# Side-chain changes in a minibinder against a DUF7344 domain-containing protein

The target was a DUF7344 domain-containing protein from Haloferacales.

Target sequence: MTFETDETDGDDAETELSPPVQLDGGELSLDAIFHILSNRRRRFVLYFLSDVRGPVGREELARRVATWEAGVDIDEATSEQVTRTTVSLDHAHLPRLEDDGVVTYDREADVVEPTDSLSKLEPYLELARPTDFD

Starting binder sequence: SNEEFIRILLGDSGNPDQDEFFGRRIIEVLRREYPDSLDAVLRRGADFFKENGNPSLARAFEREIQ

Here is the predicted structure of the unmutated complex.
Amino acid sequence: MTFETDETDGDDAETELSPPVQLDGGELSLDAIFHILSNRRRRFVLYFLSDVRGPVGREELARRVATWEAGVDIDEATSEQVTRTTVSLDHAHLPRLEDDGVVTYDREADVVEPTDSLSKLEPYLELARPTDFD
Amino acid sequence: SNEEFIRILLGDSGNPDQDEFFGRRIIEVLRREYPDSLDAVLRRGADFFKENGNPSLARAFEREIQ
Repeated sequence: MTFETDETDGDDAETELSPPVQLDGGELSLDAIFHILSNRRRRFVLYFLSDVRGPVGREELARRVATWEAGVDIDEATSEQVTRTTVSLDHAHLPRLEDDGVVTYDREADVVEPTDSLSKLEPYLELARPTDFD
Repeated sequence: SNEEFIRILLGDSGNPDQDEFFGRRIIEVLRREYPDSLDAVLRRGADFFKENGNPSLARAFEREIQ
């Protein structure tokens, strides 16, 4: 178990119901792994971040995920499909991934970037990928 | 919660066969990562998915418990 910072870890980190956001590269609990992997759209976010291995604009991320989810060619997702994906990323998936320490989300630059914690998910993601893209 | 609401509206999986296949892929990794505690990890995963509205994945995990 690695804690580089103890900003809130001493007191609030012991809360089981909604663990505080851990800093970048924090430990992923097994429950967090199961939760992250349980949603296909969230897996698509992670596939794209794993493929790019660097910062991605939020709008590009949402469009790519919508394209993959719809099973269509690049930029052929409808505006409604992109909007649904954008809403779910903004209100559910990015906040959750940020809370779990898997991504950082710079809202001023509107950029999402994976943390080192993504590497703990990659074995699962690579085995699941063929199923998700069928 | 907002996350649960999104999952319900947009669906996590509507295909039991795909959930079973996906569950087996996850379990392949768990078998490698937790060889000495696999049954406990599978019970934890099955309970988690059951409690969080994914009964298909829960059942896939339950089938692998010894």

All structures and effects on binding described here were computed, and none has been tested by experiment.

## 1. Leu57Lys

Swapping in Leu57Lys was predicted to give a far weaker binder than the starting design, which remained the incumbent. Leu57, in the binder's fourth helix, had rested against target Ser38, whereas the lysine variant could not be placed reliably on the target. The cost of partly burying a charge may explain the loss.

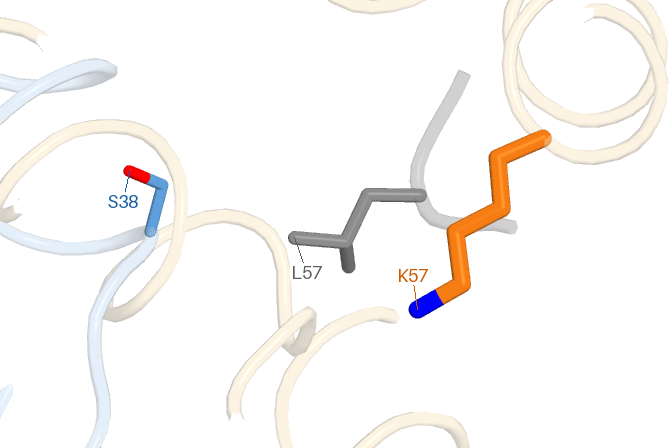
Leu57Lys laid onto the earlier pose, with the old side chain in gray, the new one in orange and target Ser38 in blue. The close-ups each come from a single predicted structure, whose polar contacts are dashed; a bond that most other predictions lack is treated as absent in the text.

## 2. Ile6Trp

Ile6Trp was expected to weaken the complex and was set aside. Ile6, in the binder's first helix, had no consistent target contact, and the variant's binding mode was uncertain. No lost contact explained the result, although the bulky indole may have been hard to accommodate.

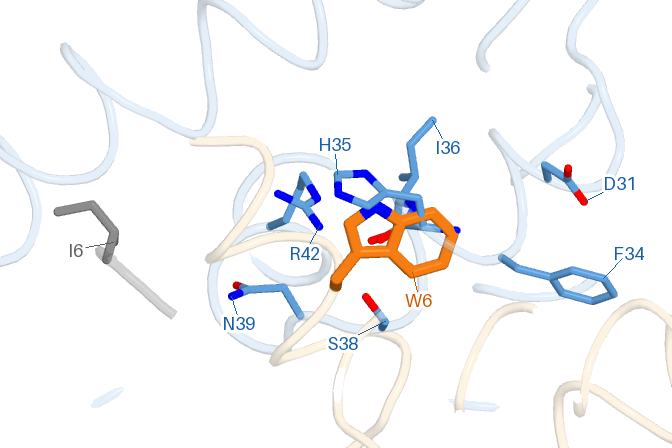
Ile6Trp laid onto the earlier pose, near target Phe34, His35, Ser38 and Arg42.

## 3. Tyr34Ile

The Tyr34Ile design was modelled as much looser than the incumbent and was dropped. Binder Tyr34, in the loop after the second helix, had lain against target Leu30; with isoleucine, no dependable arrangement emerged. A shorter, β-branched side chain perhaps could not supply the reach and flat surface of the ring.

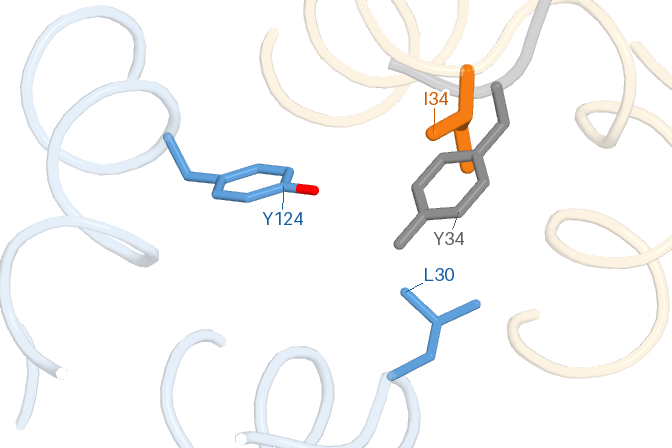
Tyr34Ile laid onto the earlier pose, with target Leu30 and Tyr124.

## 4. Asp12Trp

Predicted binding after Asp12Trp was worse than the incumbent's, so aspartate stayed. This binder loop residue had only grazed target Asn39, and the tryptophan variant lacked a well-defined placement. So light a contact explained little, though a small polar residue may have suited the loop better.

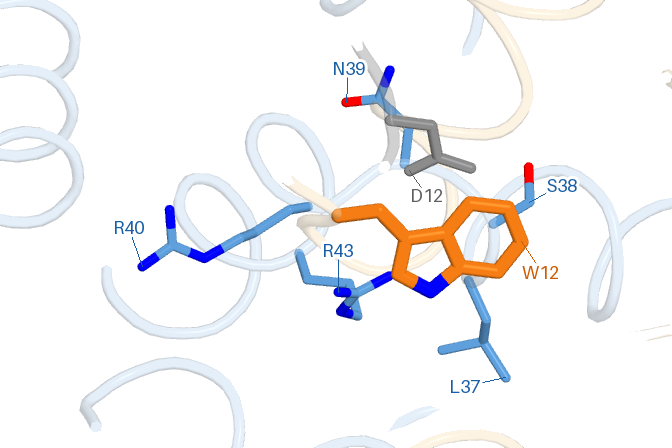
Asp12Trp laid onto the earlier pose, near target Asn39, Arg40 and Arg43.

## 5. Phe49Tyr

Introducing Phe49Tyr left a far weaker binder in the prediction, and the change was discarded. Phe49, in the binder's third helix, had packed against target Phe34 and Ser38, but the variant could not be positioned with confidence. Tyrosine adds only a hydroxyl, which suggested that the site lacked either room or a hydrogen-bond partner for it.

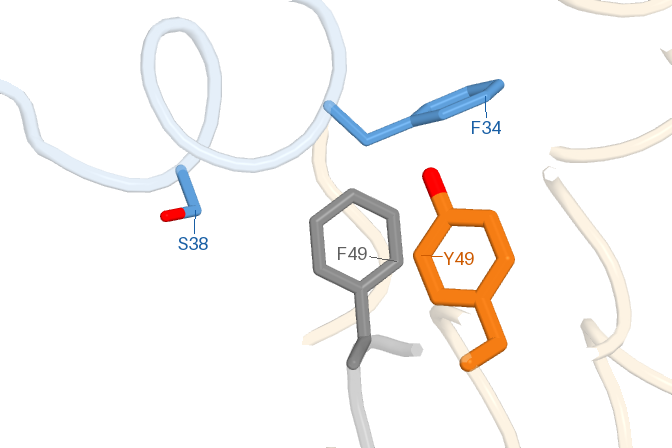
Phe49Tyr with target Phe34 and Ser38.

## 6. Leu9Glu

Leu9Glu was expected to strengthen the complex, and this design became the incumbent. Leu9, in the binder's first helix, had made no lasting contact with the target. Glutamate formed a salt bridge with target Arg41 and a backbone hydrogen bond to target Asn39. The binder also moved, and its Glu3 lost salt bridges to target Arg42 and Arg96. The new arrangement along this basic surface apparently outweighed those losses.

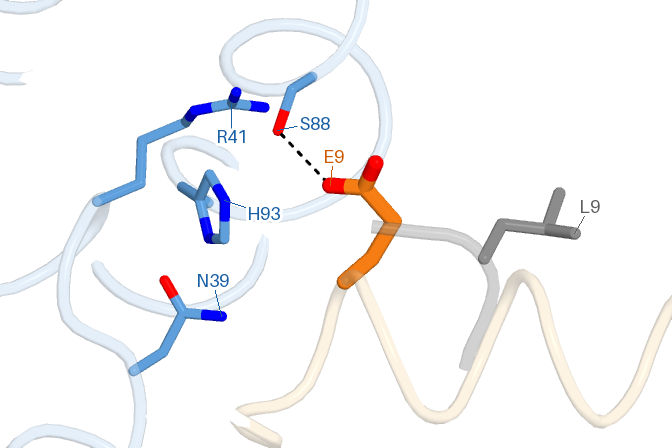
Leu9Glu with target Asn39, Arg41, Ser88 and His93, the old binder laid onto the new pose.

## 7. Tyr34Met

With Tyr34Met, the binder was predicted to be looser than the incumbent, and tyrosine was retained. Where the ring had packed on target Leu30, methionine only brushed it. Together with the isoleucine result, this suggested that hydrophobicity alone was insufficient at this loop position.

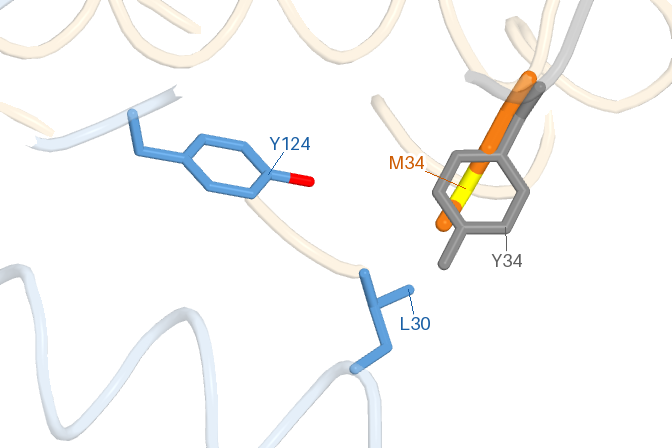
Tyr34Met with target Leu30 and Tyr124.

## 8. Arg44Gln

Computed binding after Arg44Gln was on par with that of the incumbent, which kept its place. Arg44, in the binder's third helix, had formed a salt bridge with target Asp31. Glutamine hydrogen-bonded to the same aspartate and also lay against target Leu30, so neutral contacts seemed able to replace the charge pair.

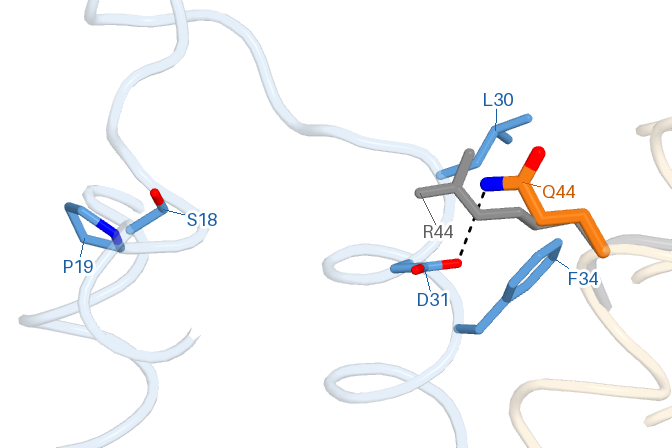
Arg44Gln near target Leu30, Asp31 and Phe34.

## 9. Arg44Ser

Swapping in Arg44Ser was predicted to weaken the binder greatly, and arginine stayed. The salt bridge to target Asp31 gave way to a marginal contact, and the binder shifted. Serine was probably too short to engage the carboxylate that both arginine and glutamine had reached.

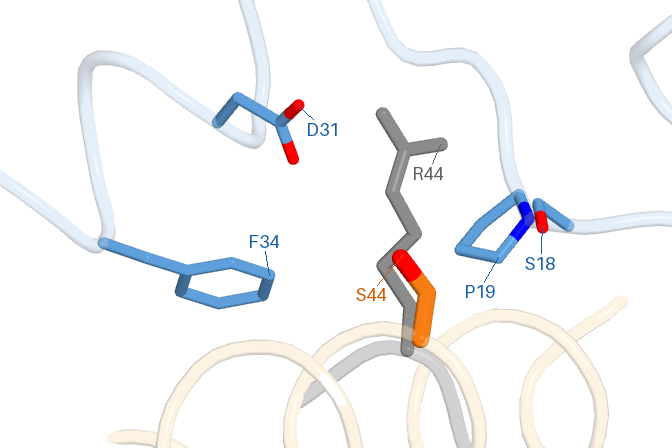
Arg44Ser with target Ser18, Pro19, Asp31 and Phe34.

## 10. Gly45Leu

Gly45Leu was expected to weaken the complex severely and was not kept. Gly45, in the binder's third helix, had been in faint contact with target Phe34, and the leucine variant found no reliable placement. The absence of a side chain may have been what allowed this helix to sit close to the target.

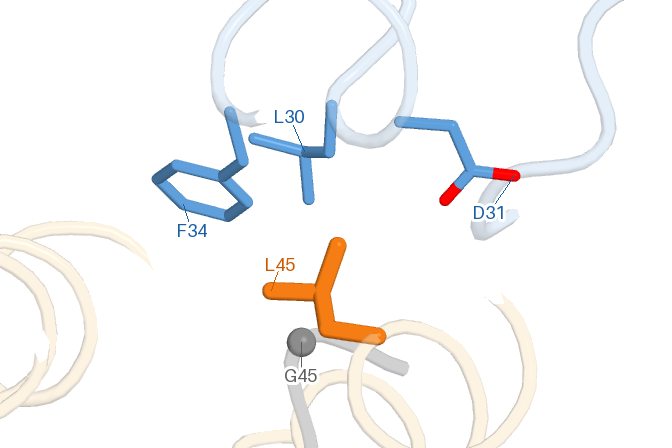
Gly45Leu with target Leu30, Asp31 and Phe34.

## 11. Phe22Ala

The Phe22Ala design was modelled as looser than the incumbent and was set aside. Phe22, in the binder's second helix, had nestled against target Leu37, Arg43 and Ala128. Alanine only skimmed target Arg43, Ala128 and Thr131, and the binder changed position. A methyl group presumably left too much of this site unfilled.

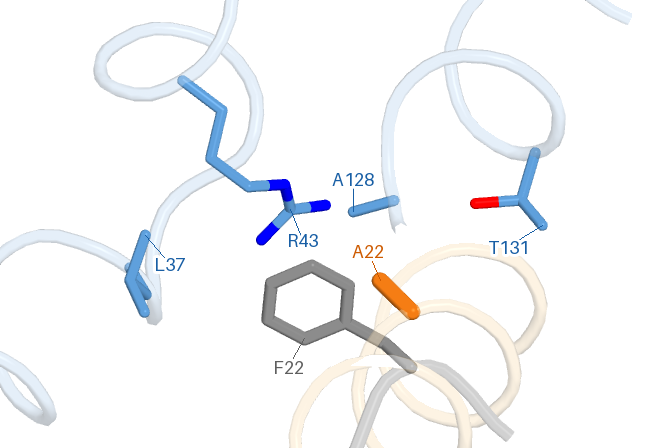
Phe22Ala with target Leu37, Arg43, Ala128 and Thr131.

## 12. Phe22Asn

Predicted binding after Phe22Asn was far worse than the incumbent's, and the change was rejected. Asparagine lost the ring's packing on target Leu37, Arg43 and Ala128 and scarcely reached target Thr131. Since it fared worse than the smaller alanine, a polar amide in a site suited to nonpolar packing probably carried a penalty of its own.

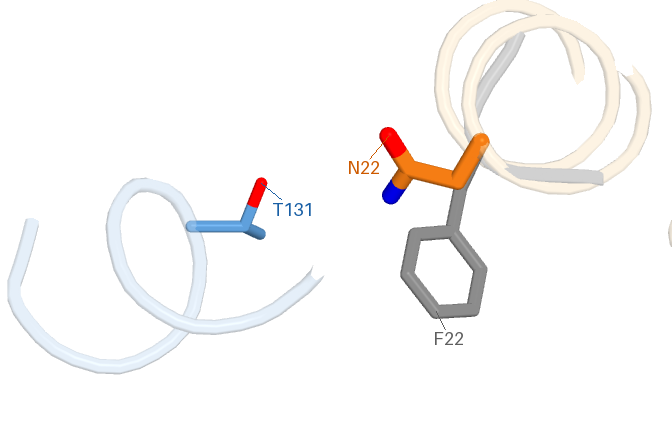
Phe22Asn with target Thr131, the old binder laid onto the new pose.

## 13. Tyr34Trp

Introducing Tyr34Trp gave a binder predicted to be about as good as the incumbent, which was retained. Tryptophan preserved the contact with target Leu30 and extended to target Leu23 and Tyr124, without evident gain. Of the replacements tried here, only this aromatic one held level, suggesting that a ring was the important feature.

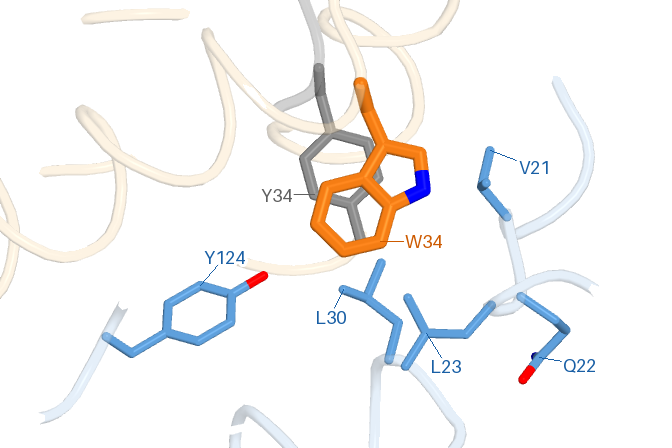
Tyr34Trp near target Leu23, Leu30 and Tyr124.

## 14. Val41Ser

Val41Ser was expected to make the complex much weaker and was discarded. Val41, in the binder's third helix, had packed against target Leu30, whereas serine made only glancing contact with target Val21, Leu30 and Phe34. Binder Ile26 gained packing on target Phe34, but this apparently could not offset placing a small polar group against a hydrophobic patch.

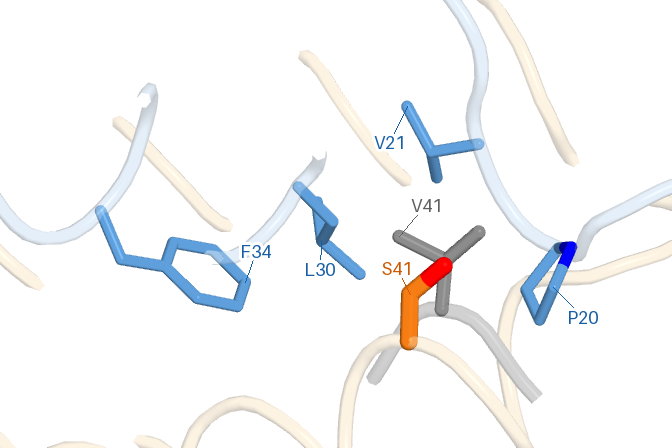
Val41Ser with target Pro20, Val21, Leu30 and Phe34.

## 15. Phe22Leu

With Phe22Leu, the binder was modelled as tighter than the incumbent, and the change was carried forward alongside Leu9Glu. Leucine kept the packing on target Arg43 and Ala128 but gave up that on target Leu37, so the contacts alone did not explain the gain. Read with the alanine and asparagine results, it suggested that a medium-sized hydrophobic side chain fitted best.

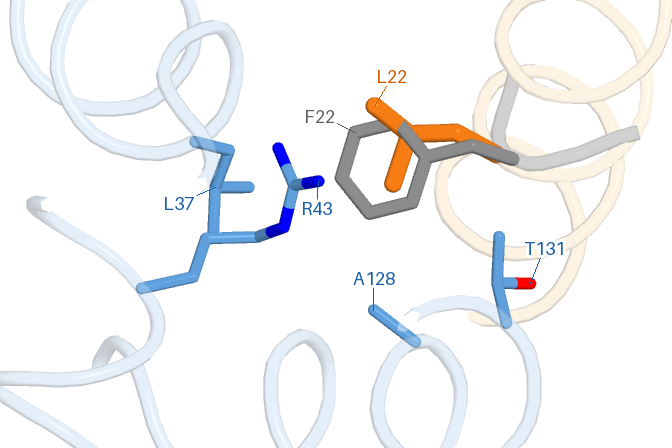
Phe22Leu with target Leu37, Arg43, Ala128 and Thr131.

## 16. Asn54Tyr

Computed binding after Asn54Tyr was better than the incumbent's, and the change was added to those already kept. Asn54, in the loop between the binder's third and fourth helices, had no stable partner on the target, whereas tyrosine lay against target Ser38. The binder also shifted, and its Leu10 gained a backbone hydrogen bond to target His93. The benefit could have come from the ring's greater reach, the repositioning or both.

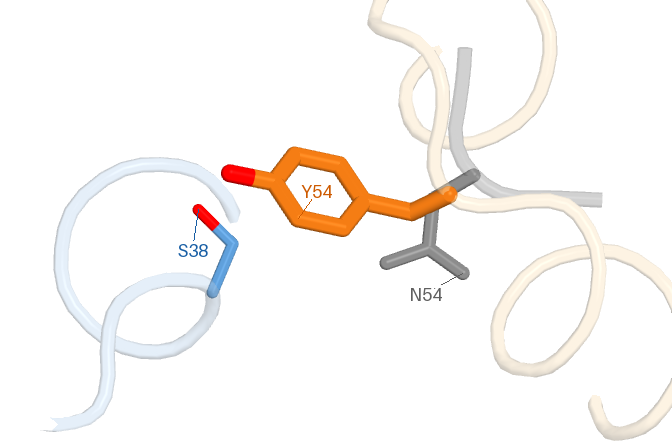
Asn54Tyr with target Ser38.

## 17. Leu30Tyr

Swapping in Leu30Tyr was predicted to leave a far weaker binder, so the incumbent stood. Binder Leu30, in the second helix, had packed against target Phe34 and Tyr124. Tyrosine instead met target Leu30 and Tyr124, hydrogen-bonding to the latter, and the binder moved.

Binder Arg25 gained a hydrogen bond to the backbone of target Leu127, while binder Arg44 and Phe48 gained packing on target Leu30 and Asp31, respectively. However, binder Leu10 lost its bond to target His93, and binder Tyr34 came away from target Leu23 and Leu30. The larger, more polar side chain seemed to disrupt a fit that the new contacts could not replace.

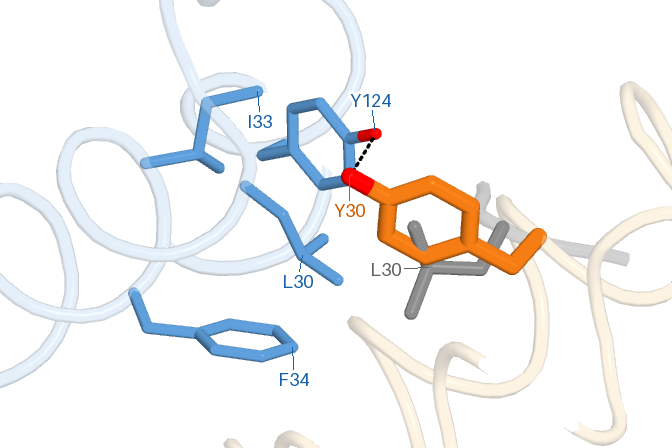
Binder Leu30Tyr with target Leu30, Ile33, Phe34 and Tyr124.

## The final design and the target's preferences

The best design was Leu9Glu + Phe22Leu + Asn54Tyr, which was predicted to bind far better than the starting design and had a confidently modelled interface.

Final binder sequence: SNEEFIRIELGDSGNPDQDEFLGRRIIEVLRREYPDSLDAVLRRGADFFKENGYPSLARAFEREIQ

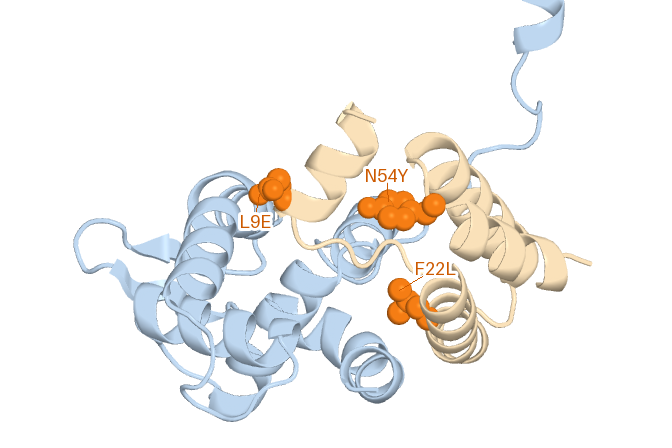
The final complex, with the target in pale blue, the binder in pale orange and the side chains of Leu9Glu + Phe22Leu + Asn54Tyr as orange spheres.

The predictions favored a largely hydrophobic interface carried by the binder's second and third helices. Binder Leu30, Phe48, Phe49 and Phe61 gathered around target Phe34, binder Tyr34 and Val41 covered target Leu30, and binder Ile26 and Val29 met target Tyr124. Among the residues compared, the preferred binder choices were leucine at 22 and 30, tyrosine or tryptophan at 34, valine at 41, glycine at 45 and phenylalanine at 49.

Around this core, the predictions favored a polar side chain at binder position 44 long enough to reach target Asp31, tyrosine at 54 against target Ser38, and glutamate at 9. The Glu9 salt bridge was not among the final model's contacts, where binder Leu10 and Gly11 engaged target Asn39, His93 and Arg41 through backbone hydrogen bonds, so the value of glutamate may not rest on that charge pair alone.

The predictions argued against small or polar replacements at binder positions 22 and 41, serine at 44, nonaromatic residues at 34 and lysine at 57. They also disfavored added bulk at 6, 12 and 45, and tyrosine at 30 or 49, where wholly nonpolar side chains packed against target Phe34.